Researcher: The target is a HemN C-terminal domain-containing protein from Chloroflexota.

Target sequence: MNEKIGPELQLSETVILGLRLSEGIEAVEIQRRFGIDLLRQYRQQVAEAVSLGLLECAGSRIRLTRKGRLLGNEVFWRFLPE

Starting antibody Fv, with heavy (HC) and light (LC) chains each numbered sequentially: VH: QVQLQQSGAELVKPGASVKLSCKASGYAFTSLFAYWVKQRPGQGLEWIGEIFIRFEYTNFNEKFKSKATLTVDKSSSTAYMQLSSLTSEDSAVYYCTRYGRRIYWGQGTLVTVSA VL: DIQMTQSPASLSVSVGETVTITCRASENIDNSVAWYQQKQGKSPQLLVYAADNLEDGVPSRFSGSGSGTQYSLKINSLQSEDFGSYYCQHQSVDTVTFGGGTKLEIK

This is the structural model for those sequences.
């Protein structure tokens, strides 16, 4: 049975997969692909994860810290749709 | 709710291959990928590897990299693990899981390798 | 790769006793530890995640603790349904490693 996923879930999966990779995600690229300002869309989630030392931002690039890679699931569920 | 149904027990000969399946039903948005676990009789749990369901991106325990192949059929929401060049060391129960926000386990598939 | 050393390998105890199972990680893993229960003939079930967070539906007699390289699962006032095997697990974005397991048996 084929399952179609909505744009919101597709965005979430792209973010989560990108964060699992060592290079992280580039907000400019997300804007290009989805038409969405990633750092505005996930402002609360990113800010919280940065304050917990799980994410780091360098310009528009977001990646997991060493602590974030150890605690990846604590980061990932923040980006799933309600 | 998510339910994982694994394929039935396998009795196979040394040197053969076997392909195990794990079908998810009752989809949950938090089930992003699957991983597989090996458990020999009376022994502990060993992680084999994982696959991202929608991207077919895999990550393996190095011990199993040449033994196991992971694939997925997105149309049926079924994950597969093929075990190759079977030996008696491969006789075990194999579990699949699906996880994201929550973790779900299949019931296990017994593989018996016997001459 | 990170290794998880679990002890004891087995433990014989009576209903009502308090049990502590430990895991040592080969390096600091910043609380990235889960604990699983496996009853005979069944698949593993999650008890604790991120070292000390109890999974929904798990009885409060279970608790996790620890930091750095040392982690513990504690079962207060053991019940008859608690016998089985217990595993610690480290899961990062790169790898998953289980401890060797602890078989909890009736004395």
């Amino acid at each position: 049975m084929n399952e179609k996923i909505g744009p919101e879930l597709q965005l979430s999966e792209t973010v989560i997969l990108g964060l699992r990779l060592s290079e992280g995600i580039e907000a400019v690229e997300i804007q290009r692909r989805f038409g969405i300002d990633l750092l505005r869309q996930y402002r609360q989630q990113v800010a919280e994860a940065v304050s917990l030392g799980l994410l780091e931002c360098a310009g528009s690039r977001i990646r997991l810290t060493r602590k974030g890679r150890l605690l990846g699931n604590e980061v990932f569920w923040r980006f799933l749709p309600e | 709710q998510v339910q994982l149904q694994q394929s039935g027990a396998e009795l196979v000969k040394p040197g053969a291959s076997v392909k195990l399946s794990c079908k998810a039903s009752g989809y949950a948005f938090t089930s992003l990928f699957a991983y597989w676990v090996k458990q020999r009789p009376g022994q502990g749990l060993e992680w084999i590897g994982e696959i991202f369901i929608r991207f077919e991106y895999t990550n393996f325990n190095e011990k199993f990299k040449s033994k196991a192949t992971l694939t997925v059929d997105k149309s049926s929401s079924t994950a597969y693990m093929q075990l190759s060049s079977l030996t008696s060391e491969d006789s075990a129960v194999y579990y699949c899981t699906r996880y994201g926000r929550r973790i779900y386990w299949g019931q296990g598939t017994l593989v018996t390798v016997s001459a | 790769d990170i290794q998880m050393t679990q002890s004891p390998a087995s433990l014989s105890v009576s209903v009502g006793e308090t049990v502590t199972i430990t895991c040592r990680a080969s390096e600091n893993i910043d609380n990235s530890v889960a604990w699983y229960q496996q009853k005979q003939g069944k698949s593993p079930q999650l008890l604790v995640y991120a070292a000390d967070n109890l999974e929904d539906g798990v009885p409060s007699r279970f608790s996790g603790s620890g930091s750095g390289t040392q982690y513990s699962l504690k079962i207060n006032s053991l019940q008859s349904e608690d016998f089985g095997s217990y595993y610690c697990q480290h899961q990062s974005v790169d790898t998953v490693t289980f401890g060797g397991g602890t078989k909890l048996e009736i004395k």

Modeller: All structures and outcomes here come from comparing computed predictions, not from measurement.

Researcher: HC R54, in CDR-H2, lies against target I5 and forms a salt bridge with E13. Briefly, what does R54S do to binding?

Modeller: It has no clear predicted effect, so the starting design remains the running best. Serine hydrogen-bonds to target E13, and HC F29 picks up target E3. These contacts may offset the lost salt bridge.

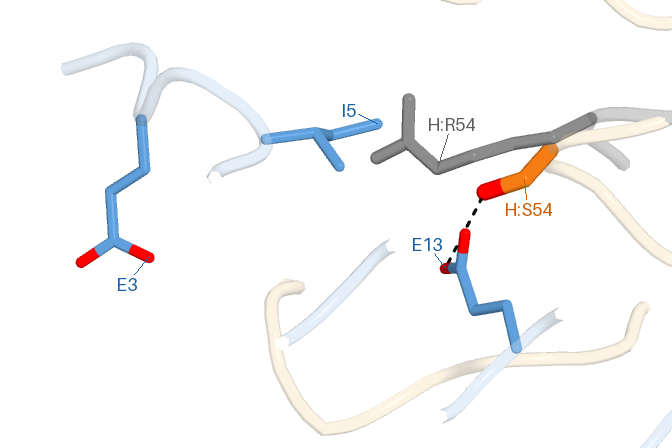
HC R54S beside target E3, I5 and E13, with the old side chain gray, the new one orange and target residues blue. Here and below, any dashes link polar atoms that lie close in one sampled model; a bond that most other predictions lack is treated as absent in the text.

Researcher: LC S32 touches target L70 and L71 and hydrogen-bonds to the L70 backbone. LC V93 sits against target R20, R69 and F76, with backbone hydrogen bonds to the first two. How does S32Y with V93Q fare?

Modeller: Far worse in the prediction, and both are dropped. The antibody cannot be placed reliably, so there are no new contacts to read. Tyrosine may be too large, or glutamine too polar for valine's site, but the two cannot be separated.

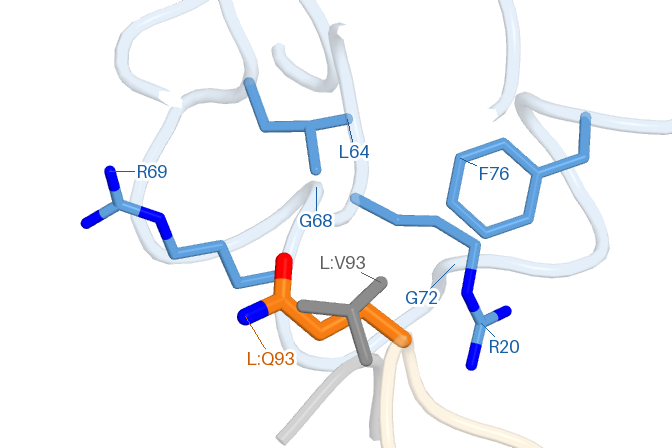
LC V93Q among target R20, L64, R69, G72 and F76.

Researcher: LC D30, in CDR-L1, rests against target K67. Does D30Y favour binding or disfavour it?

Modeller: The prediction favours it, making this the running best. Tyrosine keeps target K67 and reaches L70 and L71, while LC H90 also meets L70. The ring probably covers a hydrophobic stretch of helix that the short, charged aspartate leaves exposed.

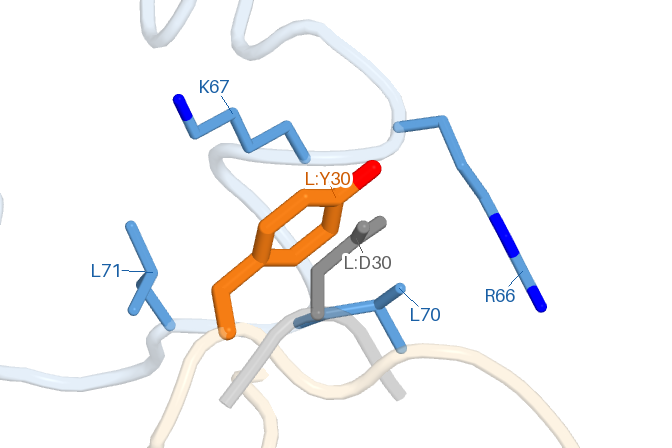
LC D30Y with target R66, K67, L70 and L71.

Researcher: HC F52, in CDR-H2, contacts target E13 and L17. If we introduce F52K, what happens to binding?

Modeller: Predicted binding decreases, so phenylalanine stays. Lysine forms a salt bridge with target E13 and still touches L17, but HC F55 loses E13. The new charge pair apparently does not make up for removing a hydrophobic side chain.

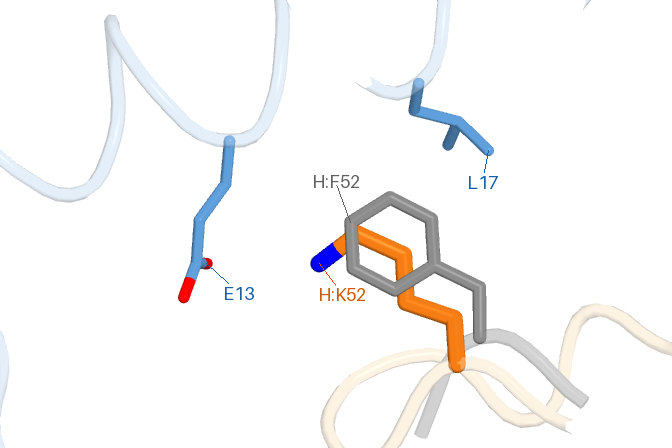
HC F52K next to target E13 and L17.

Researcher: HC F55 also lies on target E13 and L17, and LC S32 now touches only target L71. What is the effect of F55M with S32N?

Modeller: Together they improve predicted binding and enter the running best. Methionine keeps both contacts and adds target T14. Asparagine keeps L71 and hydrogen-bonds to the L70 backbone. A flexible chain may follow the helix better, and an amide may reach the backbone more readily, but neither mutation can take the credit alone.

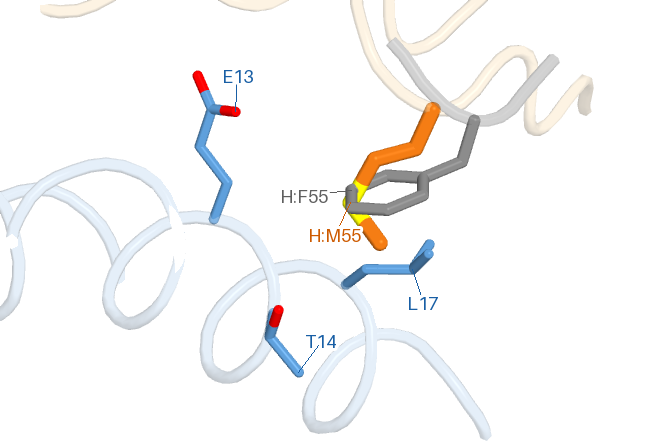
HC F55M against target E13, T14 and L17.

Researcher: HC R54 now forms salt bridges with target E3 and E13 and touches I5. HC Y57 contacts target L17, and LC Q91 hydrogen-bonds to target N73. How does a design with R54F, Y57Q and Q91F compare with the running best?

Modeller: It is predicted to fare worse, and none is kept. HC F54 lies against target L9 and E13, with a backbone hydrogen bond to E13, and HC Q57 retains L17. LC F91 only grazes target L70, G72 and N73. Losing the salt bridges and the N73 hydrogen bond plausibly outweighs the added hydrophobic contact.

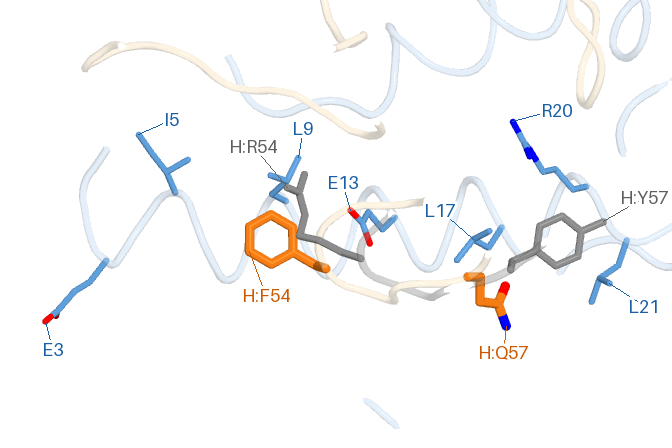
HC R54F and Y57Q with target E3, I5, L9, E13, L17 and L21.

Researcher: HC L32, in CDR-H1, touches target E13, I16 and L80, while HC N59 skims target R20. LC V93 keeps its backbone bonds and sits against target R69, G72 and F76. Do L32F, N59Y and V93I together favour binding?

Modeller: The prediction strongly disfavours them, and they are discarded. No dependable binding arrangement emerges. All three add bulk, so crowding is possible, though the responsible position is unknown.

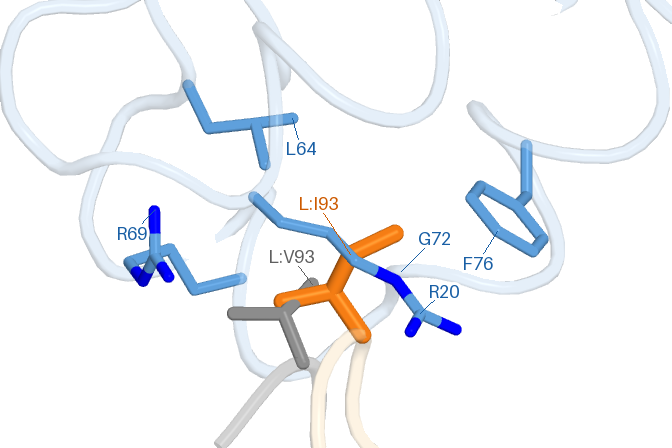
LC V93I amid target R20, L64, R69, G72 and F76.

Researcher: LC Y30 spans target K67, L70 and L71. What happens to binding with Y30R?

Modeller: Predicted binding falls sharply, so tyrosine stays. Arginine loses both leucines and puts a positive charge near target K67, which probably repels it. Like the original aspartate, it fails to cover the hydrophobic patch.

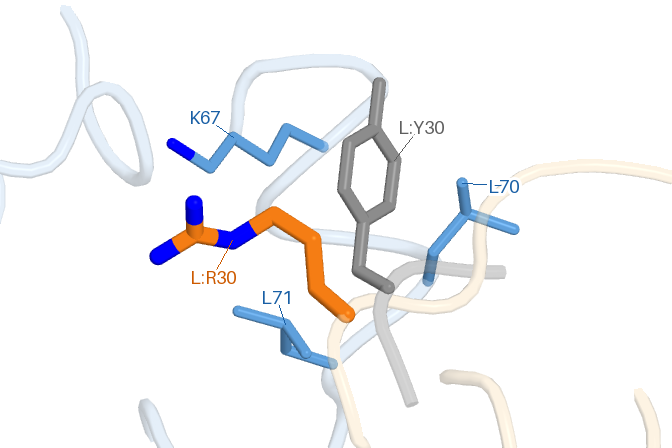
LC Y30R near target K67, L70 and L71.

Researcher: HC F29, in CDR-H1, leans on target L9. Briefly, F29R and binding?

Modeller: It improves predicted binding and joins the running best. Arginine still touches target L9, and far away LC V93 gains target L64. No new salt bridge appears, and the contacts do not really explain the gain.

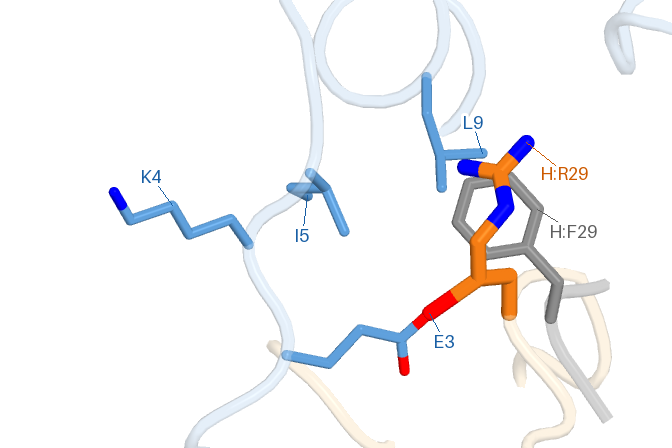
HC F29R alongside target E3, K4, I5 and L9.

Researcher: HC L32 sits against target E13, I16 and L80, and LC Q91 now just brushes target L70 and N73. How does L32Y with Q91M fare?

Modeller: Worse in the prediction, so neither is carried forward. Tyrosine trades target I16 for W77, and HC R29 loses target L9. Methionine stays as peripheral as glutamine. That points tentatively to the tyrosine.

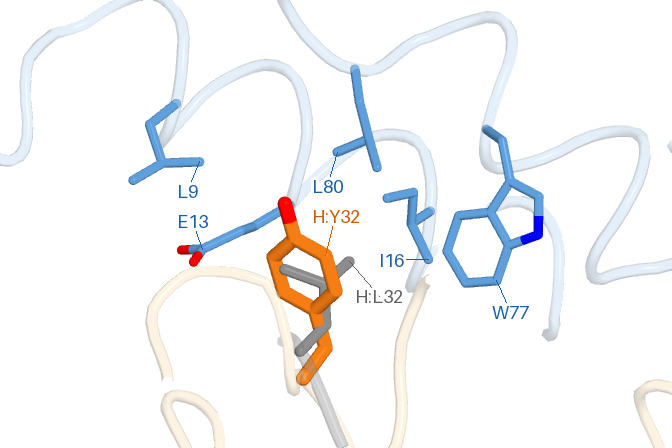
HC L32Y with target L9, E13, I16, W77 and L80.

Researcher: Does HC L32Y alone, replacing those same leucine contacts, favour binding or disfavour it?

Modeller: It disfavours predicted binding too, and leucine remains. Tyrosine touches target L9, E13 and L80 but again misses I16. HC R29 loses target L9, and HC Y57 loses target L21. The larger ring seems to fit poorly and unsettle other contacts.

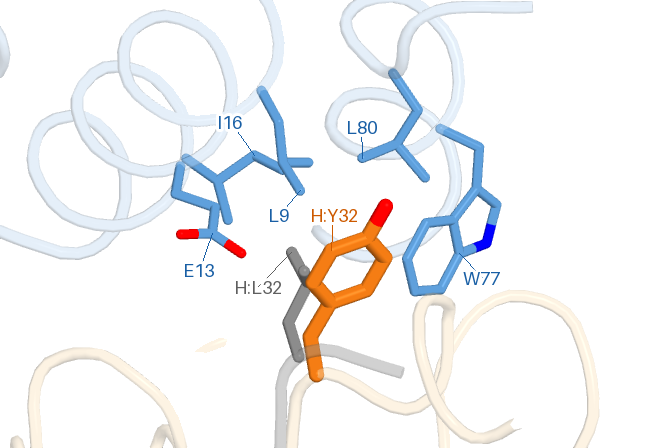
HC L32Y as a single mutation, with target L9, E13, I16, W77 and L80.

Researcher: HC A28 has no consistent target contact, HC F52 touches target E13 and L17, and HC Y99, in CDR-H3, rests on target W77. What happens with A28T, F52M and Y99L?

Modeller: Predicted binding increases, and the running best takes all three. Methionine adds target I16 to the old contacts. Threonine just reaches target E3, and leucine only skims N73 and W77. HC I53, R54 and K74 also gain contact with target E3. Better hydrophobic fit at HC 52 and closer contact with the target's N-terminal loop could both contribute, but no mutation is isolated.

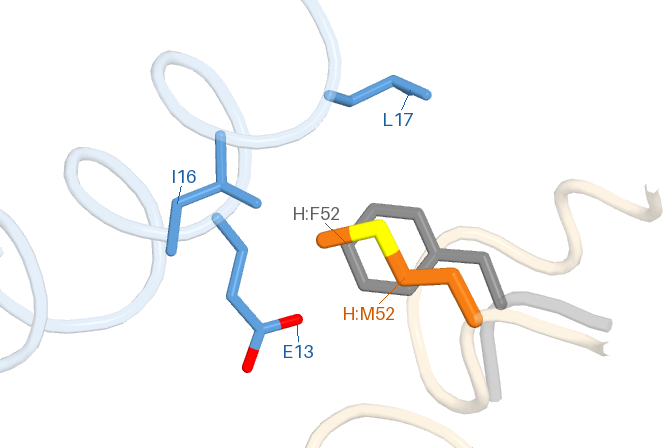
HC F52M against target E13, I16 and L17.

Researcher: HC F33, in CDR-H1, contacts target R20 and W77. What is the effect of F33L?

Modeller: Predicted binding is about unchanged, and the running best keeps phenylalanine. Leucine hardly reaches target R20, but HC L32 switches from target L80 to W77, and HC Y27 gains target M1. Other contacts come and go, so rearrangement may compensate for the smaller side chain.

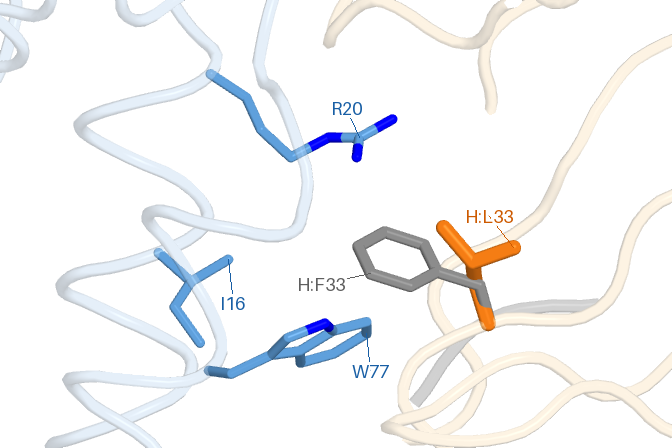
HC F33L near target I16, R20 and W77.

Researcher: HC L32 now lies against target E13 and L80. How does L32D compare with the running best?

Modeller: It is predicted to fare far worse and is dropped. The complex has no trustworthy arrangement, so any reason is an inference. Aspartate would remove hydrophobic contact with target L80 and bring a negative charge close to E13.

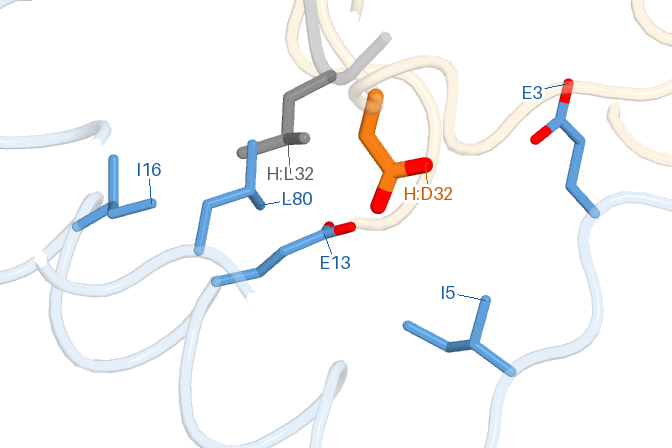
HC L32D overlaid on the earlier design's pose, with target E3, I5, E13, I16 and L80.

Researcher: HC R54 touches target E3, I5 and E13, with salt bridges to both glutamates. Does R54S favour binding in this background?

Modeller: The prediction disfavours it, so arginine stays. Serine again hydrogen-bonds to target E13, but HC I53 and S77 lose target E3, and HC M55 loses E13. In the starting design, where this mutation was neutral, arginine bridged only to E13. It now seems to support a network around E3 as well.

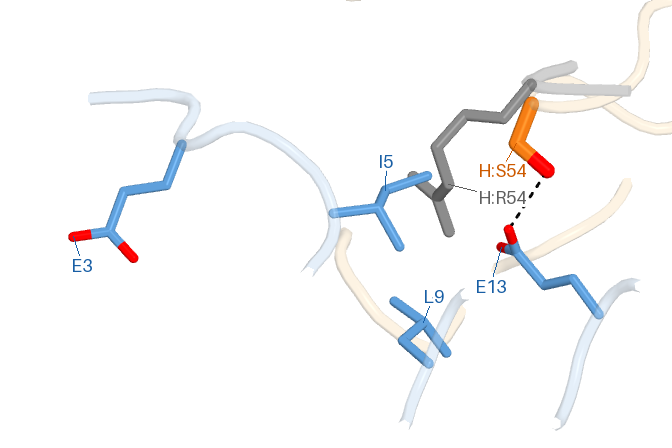
HC R54S with target E3, I5, L9 and E13.

Researcher: HC Y57 covers target L17 and L21. LC N32 touches target L71 and hydrogen-bonds to the L70 backbone. What happens if we introduce Y57K and N32Y?

Modeller: Predicted binding decreases, and neither is kept. Lysine retains target L17 but loses L21. Tyrosine reaches target L71, N73 and E74 but gives up the backbone hydrogen bond. Either loss could be responsible, and a new salt bridge from HC R29 to target E8 does not appear to compensate.

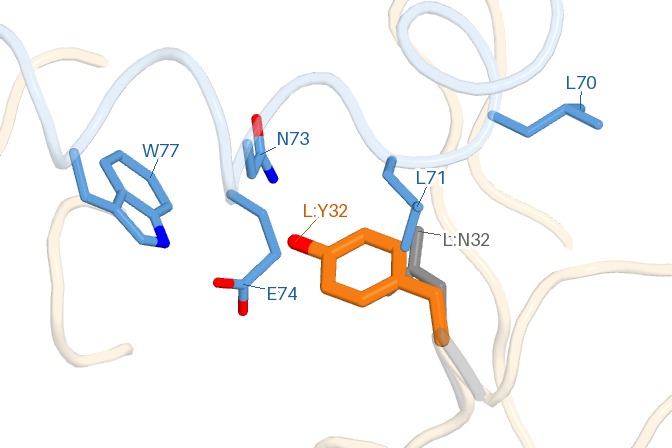
LC N32Y beside target L70, L71, N73, E74 and W77.

Researcher: Which design is best overall?

Modeller: The one carrying HC A28T, F29R, F52M, F55M and Y99L with LC D30Y and S32N. It is predicted to bind far better than the start, with a confidently modelled interface.

Its sequence: VH: QVQLQQSGAELVKPGASVKLSCKASGYTRTSLFAYWVKQRPGQGLEWIGEIMIRMEYTNFNEKFKSKATLTVDKSSSTAYMQLSSLTSEDSAVYYCTRLGRRIYWGQGTLVTVSA VL: DIQMTQSPASLSVSVGETVTITCRASENIYNNVAWYQQKQGKSPQLLVYAADNLEDGVPSRFSGSGSGTQYSLKINSLQSEDFGSYYCQHQSVDTVTFGGGTKLEIK

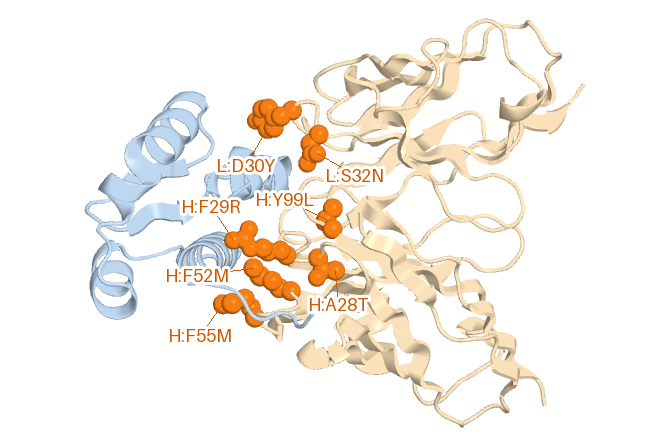
The final complex, with the target pale blue, the antibody pale orange and side chains that differ from the start as orange spheres.

Researcher: What does this target want from a binder?

Modeller: The predictions favour hydrophobic cover on two helical patches. At target K67, L70 and L71, that means tyrosine at LC 30, with asparagine at LC 32 bonding to the backbone. Along target E13, I16, L17 and L21, it means methionines at HC 52 and 55 and tyrosine at HC 57, although those choices were judged alongside other mutations. Leucine suits HC 32, between target E13 and L80.

Charge pairs flank these patches. HC R54 meets target E3 and E13, HC E50 meets R20, and LC E27 and D94 meet R66 and R69. Of these, only HC 54 was varied, and its arginine matters once E3 is engaged. LC V93 ties into the target through backbone hydrogen bonds, and both designs that change it lose a reliable pose, though each carries other mutations.

The predictions argue against positive charge at LC 30, lysine at HC 52, and tyrosine or aspartate at HC 32. Less certainly, they disfavour tyrosine at LC 32. A new salt bridge does not by itself make a design better here when it replaces a hydrophobic side chain.